# Mutating a minibinder against a Paenibacillus A/B barrel protein

The target is a stress-response A/B barrel domain-containing protein from Paenibacillus, and the binder has 83 residues. All structures and binding changes here are computed, and none is confirmed by measurement.

Target sequence: MSTSKEWIRHMVIFDLKHPQGSSEAAAFLEDGERILTSIPYVRQFAASGQISLKNDYQYVFTMDFKDEEDYRLYNEHSSHASFVKERWESEVSRFLEIDFRVPAGASS

Starting design: SRRRDDDDADEFFEAFYNFALAMLEDGDSVDVTVTMKDEDGNEEEIPVRLNSPDDLEAFMDALEQSGEDSIEYLRDFAERRES

This is the structural model for those sequences.
């Protein structure tokens, strides 16, 4: 039975304490993508440099979850918790996270 | 027109704006939860309801201010929308 539940889009823009372009910054982004996409609830993950003129954050992670339960399970997942404790908390200097609902059939 | 989501990976913030504007122009509200941490370690979760394209523009302006300073700008924006 198909679900028509609204998806959750989770977007985080952030700066690193590492200089932009440094090997430490590249490693953070590569490790973040590898670790976070290993979590089964994560959909449509993307990481890139932030280029909007409306803010001056350096980087973007975005991902989707099919419902609130998957988002909660992601937040509780041990890989997520470890990444937050071991990498995010020490290497990110500031961030802004935006979560909003996207209808699953919005494109139709 | 057809979306090109696989080519737009590096413009996620713009994609949010365009999606939200379309919803608002159709008369729908957009519920957004913003979580942010500034350089002083202040972290807060701020629910925001956008009810019009004007709300969206003000929200995007508030996000721009928050990129320089603190949670305070966005919280102030959210409080103005509760009335």
């Amino acid at each position: 039975m198909s679900t028509s539940k609204e998806w959750i889009r989770h977007m985080v823009i952030f700066d690193l304490k590492h200089p932009q372009g440094s090997s430490e910054a590249a490693a953070f982004l590569e490790d973040g993508e590898r670790i976070l996409t290993s979590i089964p609830y994560v959909r449509q993950f993307a990481a890139s440099g932030q280029i909007s003129l409306k803010n001056d954050y350096q980087y973007v992670f975005t991902m989707d979850f099919k419902d609130e339960e998957d988002y909660r399970l992601y937040n509780e997942h041990s890989s997520h918790a470890s990444f937050v404790k071991e990498r995010w908390e020490s290497e990110v200097s500031r961030f802004l996270e935006i979560d909003f609902r996207v209808p699953a059939g919005a494109s139709s | 027109s057809r979306r090109r989501d696989d080519d737009d990976a590096d413009e996620f913030f713009e994609a949010f704006y365009n999606f939200a504007l379309a919803m608002l122009e159709d008369g729908d509200s957009v519920d957004v939860t913003v979580t942010m941490k500034d350089e002083d370690g202040n972290e807060e979760e701020i629910p925001v309801r956008l009810n019009s394209p004007d709300d969206l523009e003000a929200f995007m302006d508030a996000l721009e201010q928050s990129g320089e300073d603190s949670i305070e700008y966005l919280r102030d924006f959210a409080e103005r929308r509760e009335s």

The binder's strand 1 pairs with a target strand: T33, T35 and K37 make backbone hydrogen bonds to target D99, E97 and F95, respectively. Helix 2 supplies four phenylalanines, with F12 against target M11, V60 and T62, F13 against target I98, F16 against target F100, and F19 against target F100, V102 and P103. In the binder's loops, L63 touches target L96, E64 touches target K54, and E39 lies against target R94, near the like-charged target D15.

Each step mutates the template, the best design so far, and is compared with it.

## Step 1: E11->Q, F12->W, F16->L

Predicted binding is unchanged, so the starting design remains the template. All three positions are in helix 2, and position 11 has no steady target contact in either form. W12 keeps target M11 and V60, trading T62 for I13 and I98, while L16 holds target F100 and adds M11. Both remain hydrophobic, which may explain why the combination is tolerated.

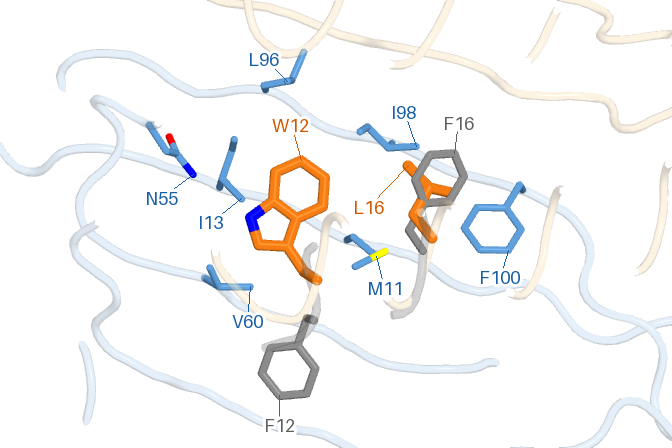
F12->W and F16->L near target M11, I98 and F100, with old side chains gray, new ones orange and target residues blue. Dashes in these pictures mark polar contacts in a single prediction; some don't hold up in repeat predictions, and the text doesn't count them.

## Step 2: S66->A

This loop mutation leaves predicted binding where it was and is not kept. Serine grazes target Y57, and alanine grazes target D56 and R94. The lost hydroxyl apparently contributes little.

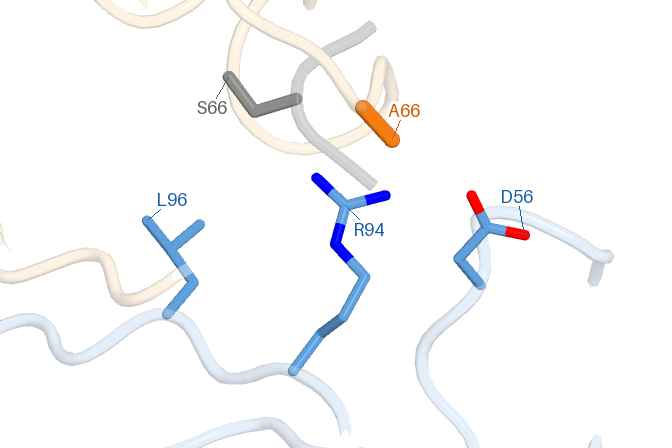
S66->A with target D56, R94 and L96.

## Step 3: V34->L, K37->L, E43->F

Predicted binding is reduced, and the mutations are dropped. In the template, strand 1 residue V34 brushes target L96 and E97, K37 pairs with and rests against target F95, and E43 in strand 2 lightly touches that same ring. The mutant has no reliable docked arrangement, so its contacts cannot identify the cause.

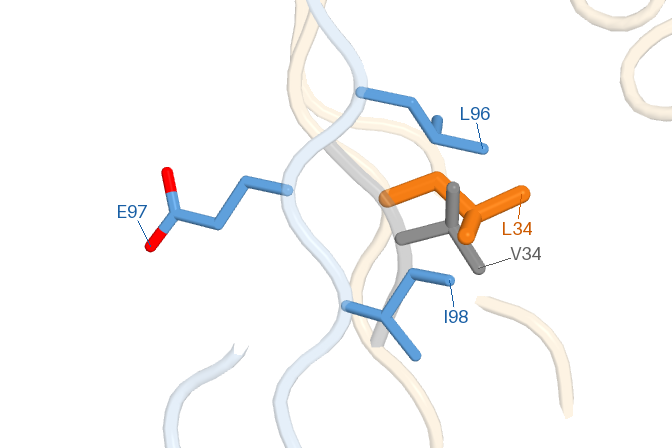
V34->L with target L96, E97 and I98.

## Step 4: E57->A

There is no change in predicted binding, and the template stays. This helix 3 position makes no lasting target contact with or without its charge.

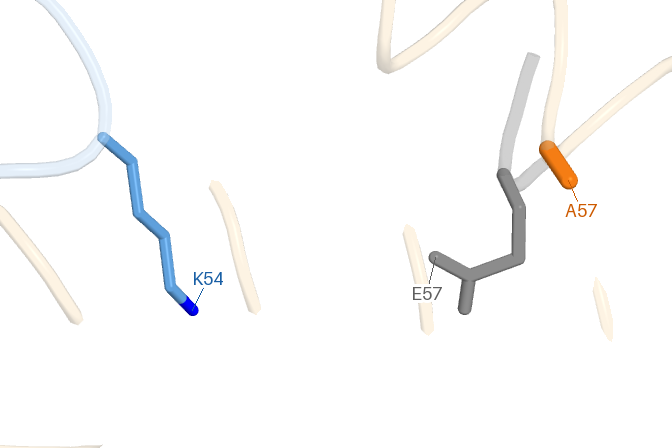
E57->A with target K54.

## Step 5: F19->L

Predicted binding is improved, and this design becomes the template. In helix 2, L19 keeps target F100 and V102 and exchanges P103 for W7. Binder M23 and V30 now reach target F100 too, and F16 gains target M11. The smaller hydrophobic side chain may let its neighbors settle closer to the target.

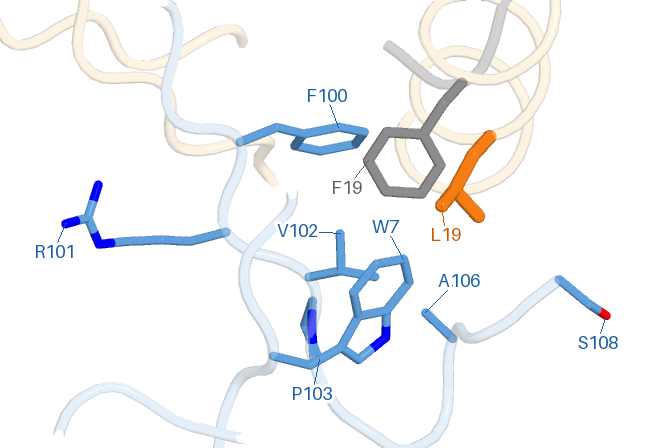
F19->L with target W7, F100, V102 and P103.

## Step 6: F12->L, D31->Q, L63->K

Predicted binding is greatly reduced, and the set is discarded. In the template, F12 lies on target M11, D31 in strand 1 makes a backbone hydrogen bond to target R101, and L63 covers target L96 and I98. No dependable placement emerges for the mutant. Lysine would put a charge against a hydrophobic surface, but the three effects cannot be separated.

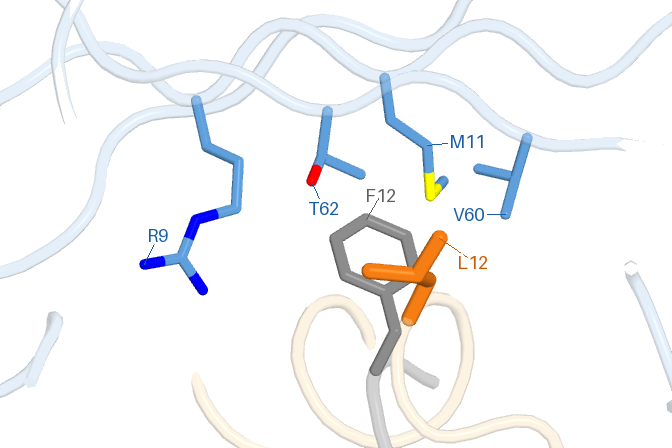
F12->L with target R9, M11, V60 and T62.

## Step 7: F12->Y, L19->I, M23->Y

These helix 2 mutations leave predicted binding unchanged and are not adopted. Y12 moves from target M11 to A46, V60 and T62, and I19 retains only target V102. Y23 gives up target F100, keeps P103 and hydrogen-bonds to E6. The backbone bond from binder D31 also disappears. Gains and losses may roughly cancel.

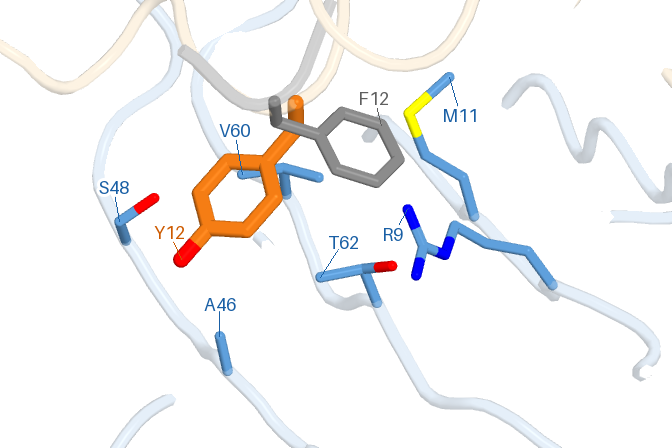
F12->Y with target M11, A46, V60 and T62.

## Step 8: D31->V

Predicted binding is reduced, so the template keeps D31. The backbone hydrogen bond to target R101 gives way to glancing contacts with target D99, F100 and R101. Valine can still make backbone bonds, so the effect is probably indirect, perhaps a local shift of the strand or the loss of a negative charge near arginine.

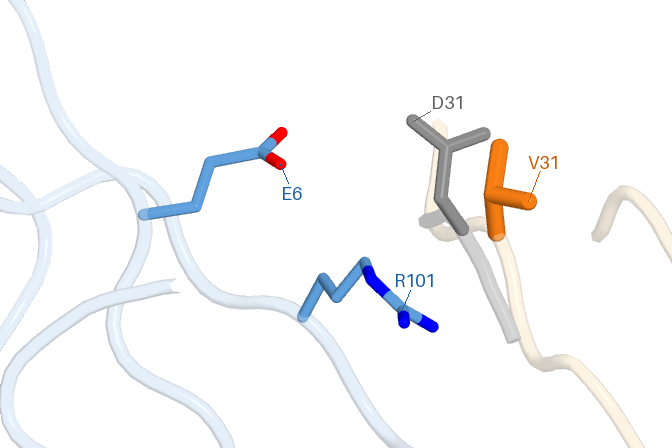
D31->V with target E6 and R101.

## Step 9: A9->L, F12->L, D31->E

A large reduction in predicted binding rules out this set. Loop residue A9 rests against target I51 and S52 in the template, but the mutant cannot be placed with confidence. As in step 6, position 12 loses its ring and position 31 changes too, leaving the cause unresolved.

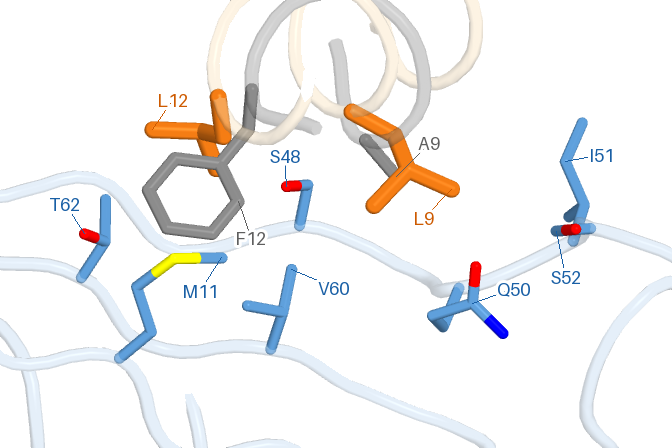
A9->L and F12->L with target M11, I51, S52 and V60.

## Step 10: L19->H, V34->L, E43->S

Predicted binding is sharply reduced, and the template stands. The mutant's position on the target is uncertain. Histidine is more polar than the leucine that contacts target W7, F100 and V102. V34->L alters a contact with target L96 and also appears in step 3, while E43 only skims target F95. The first two are plausible causes, though neither is isolated.

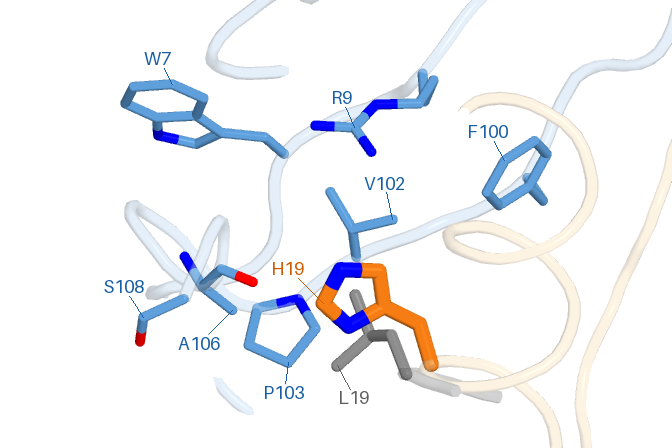
L19->H with target W7, F100 and V102.

## Step 11: D31->P

With proline here, predicted binding is reduced, and the mutation is dropped. As with valine, the backbone bond to target R101 is lost, leaving light contacts with target D99, F100 and R101. Proline lacks a backbone NH, but the similar result with valine suggests that losing aspartate may itself be the problem.

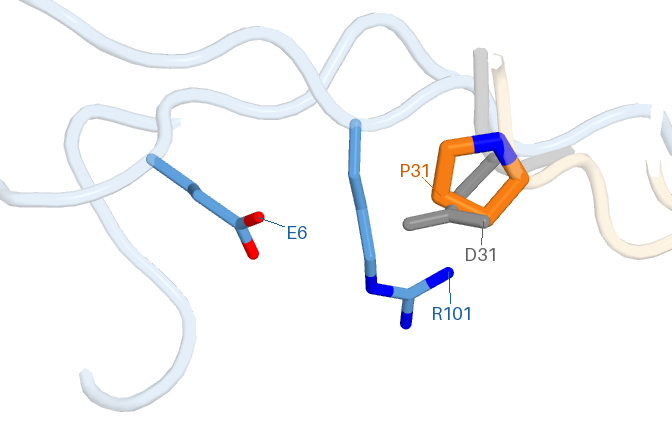
D31->P with target E6 and R101.

## Step 12: A9->V, E64->P, R80->E

Predicted binding is greatly improved, and all three mutations enter the template. V9 loses alanine's contacts with target I51 and S52. P64 leaves target K54 and just brushes target Y57 and L96. Position 80, in helix 4, has no steady contact before or after.

The gains appear elsewhere: binder F12 reaches target V12, and binder F13 reaches target I13 and L96. The loop mutations may help seat these rings, with proline restricting the backbone, but no single mutation can be credited. The bond from D31 to target R101 is lost, so it is evidently dispensable in this arrangement.

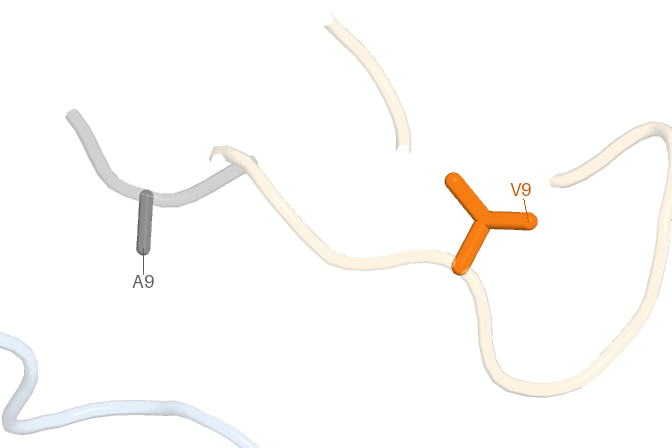
A9->V, with the old binder laid onto the new pose and no target residue close enough to draw.

## Step 13: D8->S, M23->Q, T33->N

Predicted binding is improved, and the set is carried forward. Loop position 8 stays without steady contact, and N33 preserves the backbone bond to target D99. Q23 exchanges methionine's packing against target F100 and P103 for a hydrogen bond to the target R101 backbone. That bond may outweigh the packing also lost at binder L19, V32 and V34, although its contribution is not isolated.

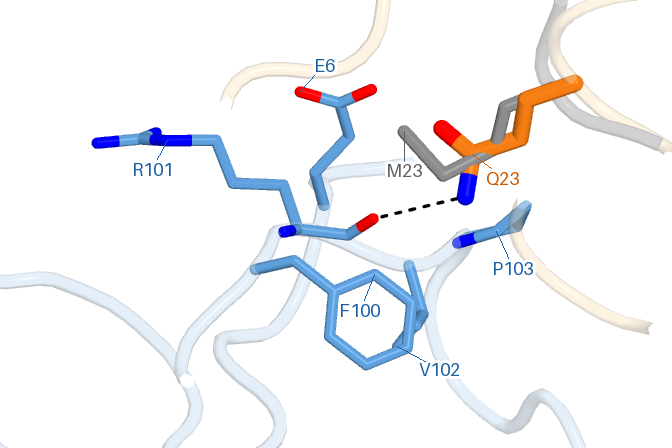
M23->Q with target F100, R101 and P103.

## Step 14: F16->M

Predicted binding is reduced, and F16 stays. Methionine keeps target I98 and F100 but loses M11. Binder F12 also leaves target M11, V12 and I13, gaining A46 and T62. A flexible side chain at 16 may support the neighboring ring less well, although leucine is tolerated alongside W12 in step 1.

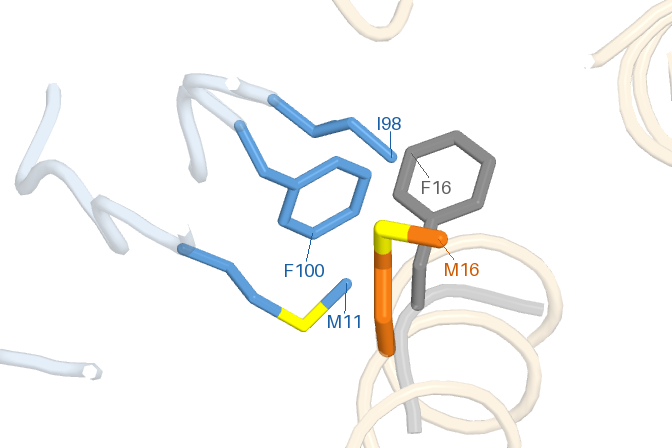
F16->M with target M11, I98 and F100.

## Step 15: F12->L

On its own, this mutation greatly reduces predicted binding and is rejected. F12 spans target M11, V12, I13, V60 and I98, whereas L12 touches only target A46, V60 and T62. Binder F13 loses target N55 and L96, and binder G67 loses its backbone hydrogen bond to target D56.

Leucine seems too small or wrongly shaped for this site. That fits the tolerance of tryptophan and tyrosine in earlier combinations, and may partly explain steps 6 and 9.

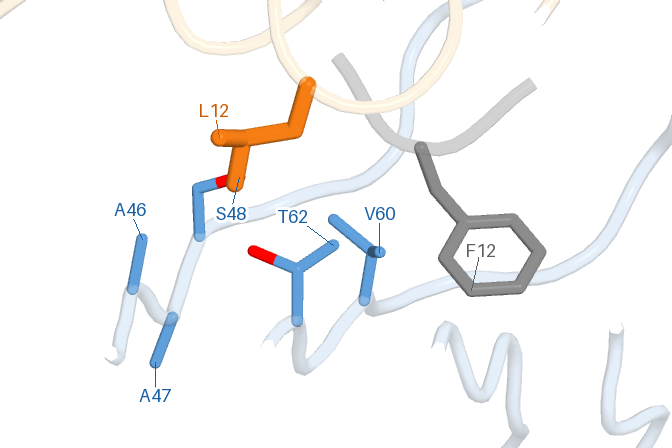
F12->L with target A46, V60 and T62, the old binder laid onto the new pose.

## Step 16: F16->M, E39->K, Q65->A

The combination brings a large reduction in predicted binding and is not kept. M16 retains only target F100, and binder F12 again leaves target M11, V12 and I13. K39 removes the like-charge pairing with target D15 but only grazes target S93 and the positive R94. Q65 skims target K54 through Y57, while A65 skims only K54. The loss exceeds that from F16->M alone, suggesting an added cost from one or both loop mutations.

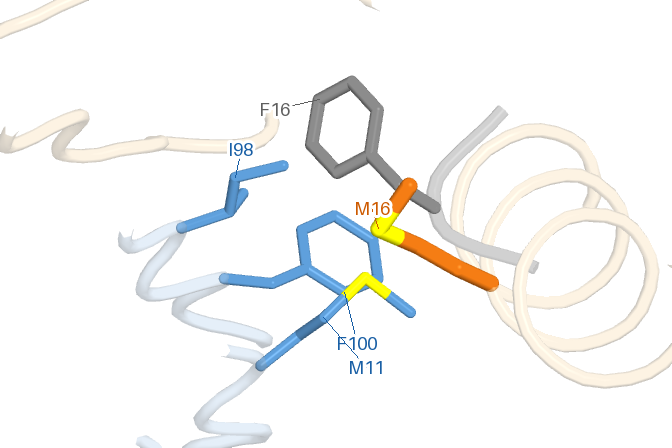
F16->M with target M11, I98 and F100.

## Step 17: T35->Q, P64->F, Q65->H

Predicted binding is strongly reduced, and the template is retained. Q35 preserves threonine's packing against target F95 and E97 and its backbone bond to E97. F64 lies against target N55, and H65 has no steady contact. The binder shifts, and F12 loses target V12, I13 and I98. Since the contacts at 35 survive, the altered loop is the likelier cause.

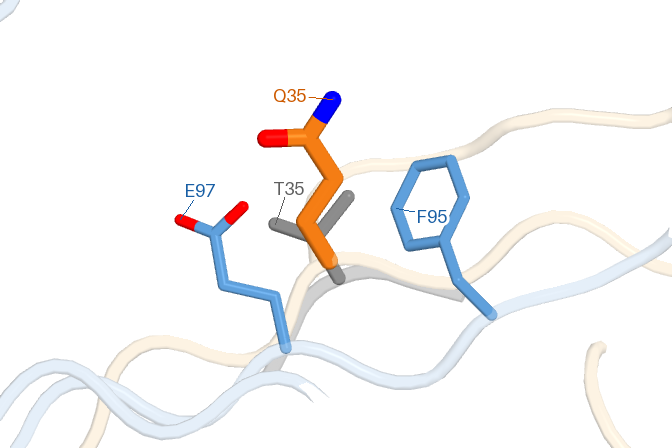
T35->Q with target F95 and E97.

## Step 18: A15->S

Predicted binding is unchanged, and the mutation is not adopted. This helix 2 position lightly touches target M11 and S108 either way, with serine also brushing target R9. The added hydroxyl finds no steady hydrogen bond to the target.

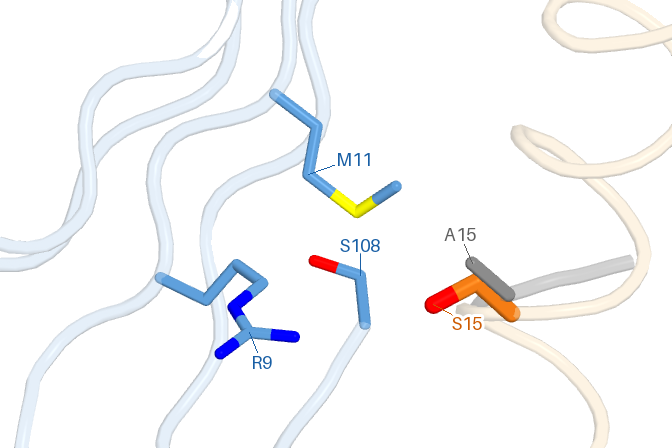
A15->S with target R9, M11 and S108.

## The best design

The step 13 design is best overall, with a confidently modelled interface and greatly improved predicted binding relative to the start. It carries D8->S, A9->V, F19->L, M23->Q, T33->N, E64->P and R80->E.

Final sequence: SRRRDDDSVDEFFEAFYNLALAQLEDGDSVDVNVTMKDEDGNEEEIPVRLNSPDDLEAFMDALPQSGEDSIEYLRDFAEERES

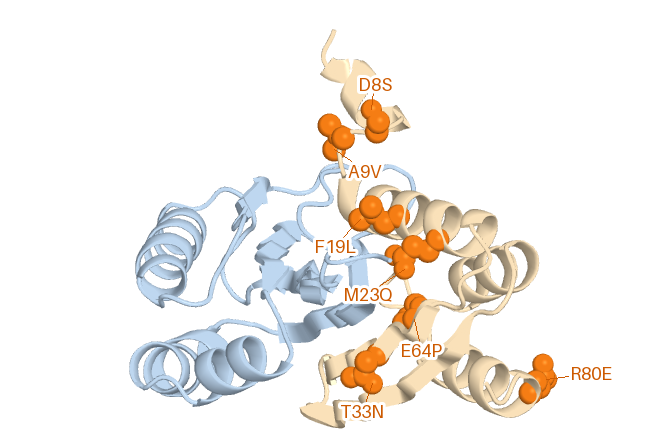
The final complex, with the target pale blue, the binder pale orange and side chains that differ from the start as orange spheres.

## What this target wants

The predictions favor a paired strand beside a hydrophobic helix face. Binder positions 33, 35 and 37 make backbone bonds to target D99, E97 and F95, with M36 against target L96. Position 12 favors an aromatic ring, with phenylalanine covering target M11, V12, I13, V60 and I98. F13 adds target I13, N55 and L96, and F16 bridges target M11, I98 and F100.

Near target F100, leucine is favored over phenylalanine at binder position 19. Glutamine at 23, bonding to the target R101 backbone, and proline at 64 each belong to a favorable combination.

The predictions argue against leucine at binder position 12, methionine at 16, and valine or proline at 31, the last two tested while its bond to target R101 is present. V34->L, L19->H, L63->K, E39->K and P64->F appear only in unfavorable combinations, so they warrant caution without being individually established as harmful.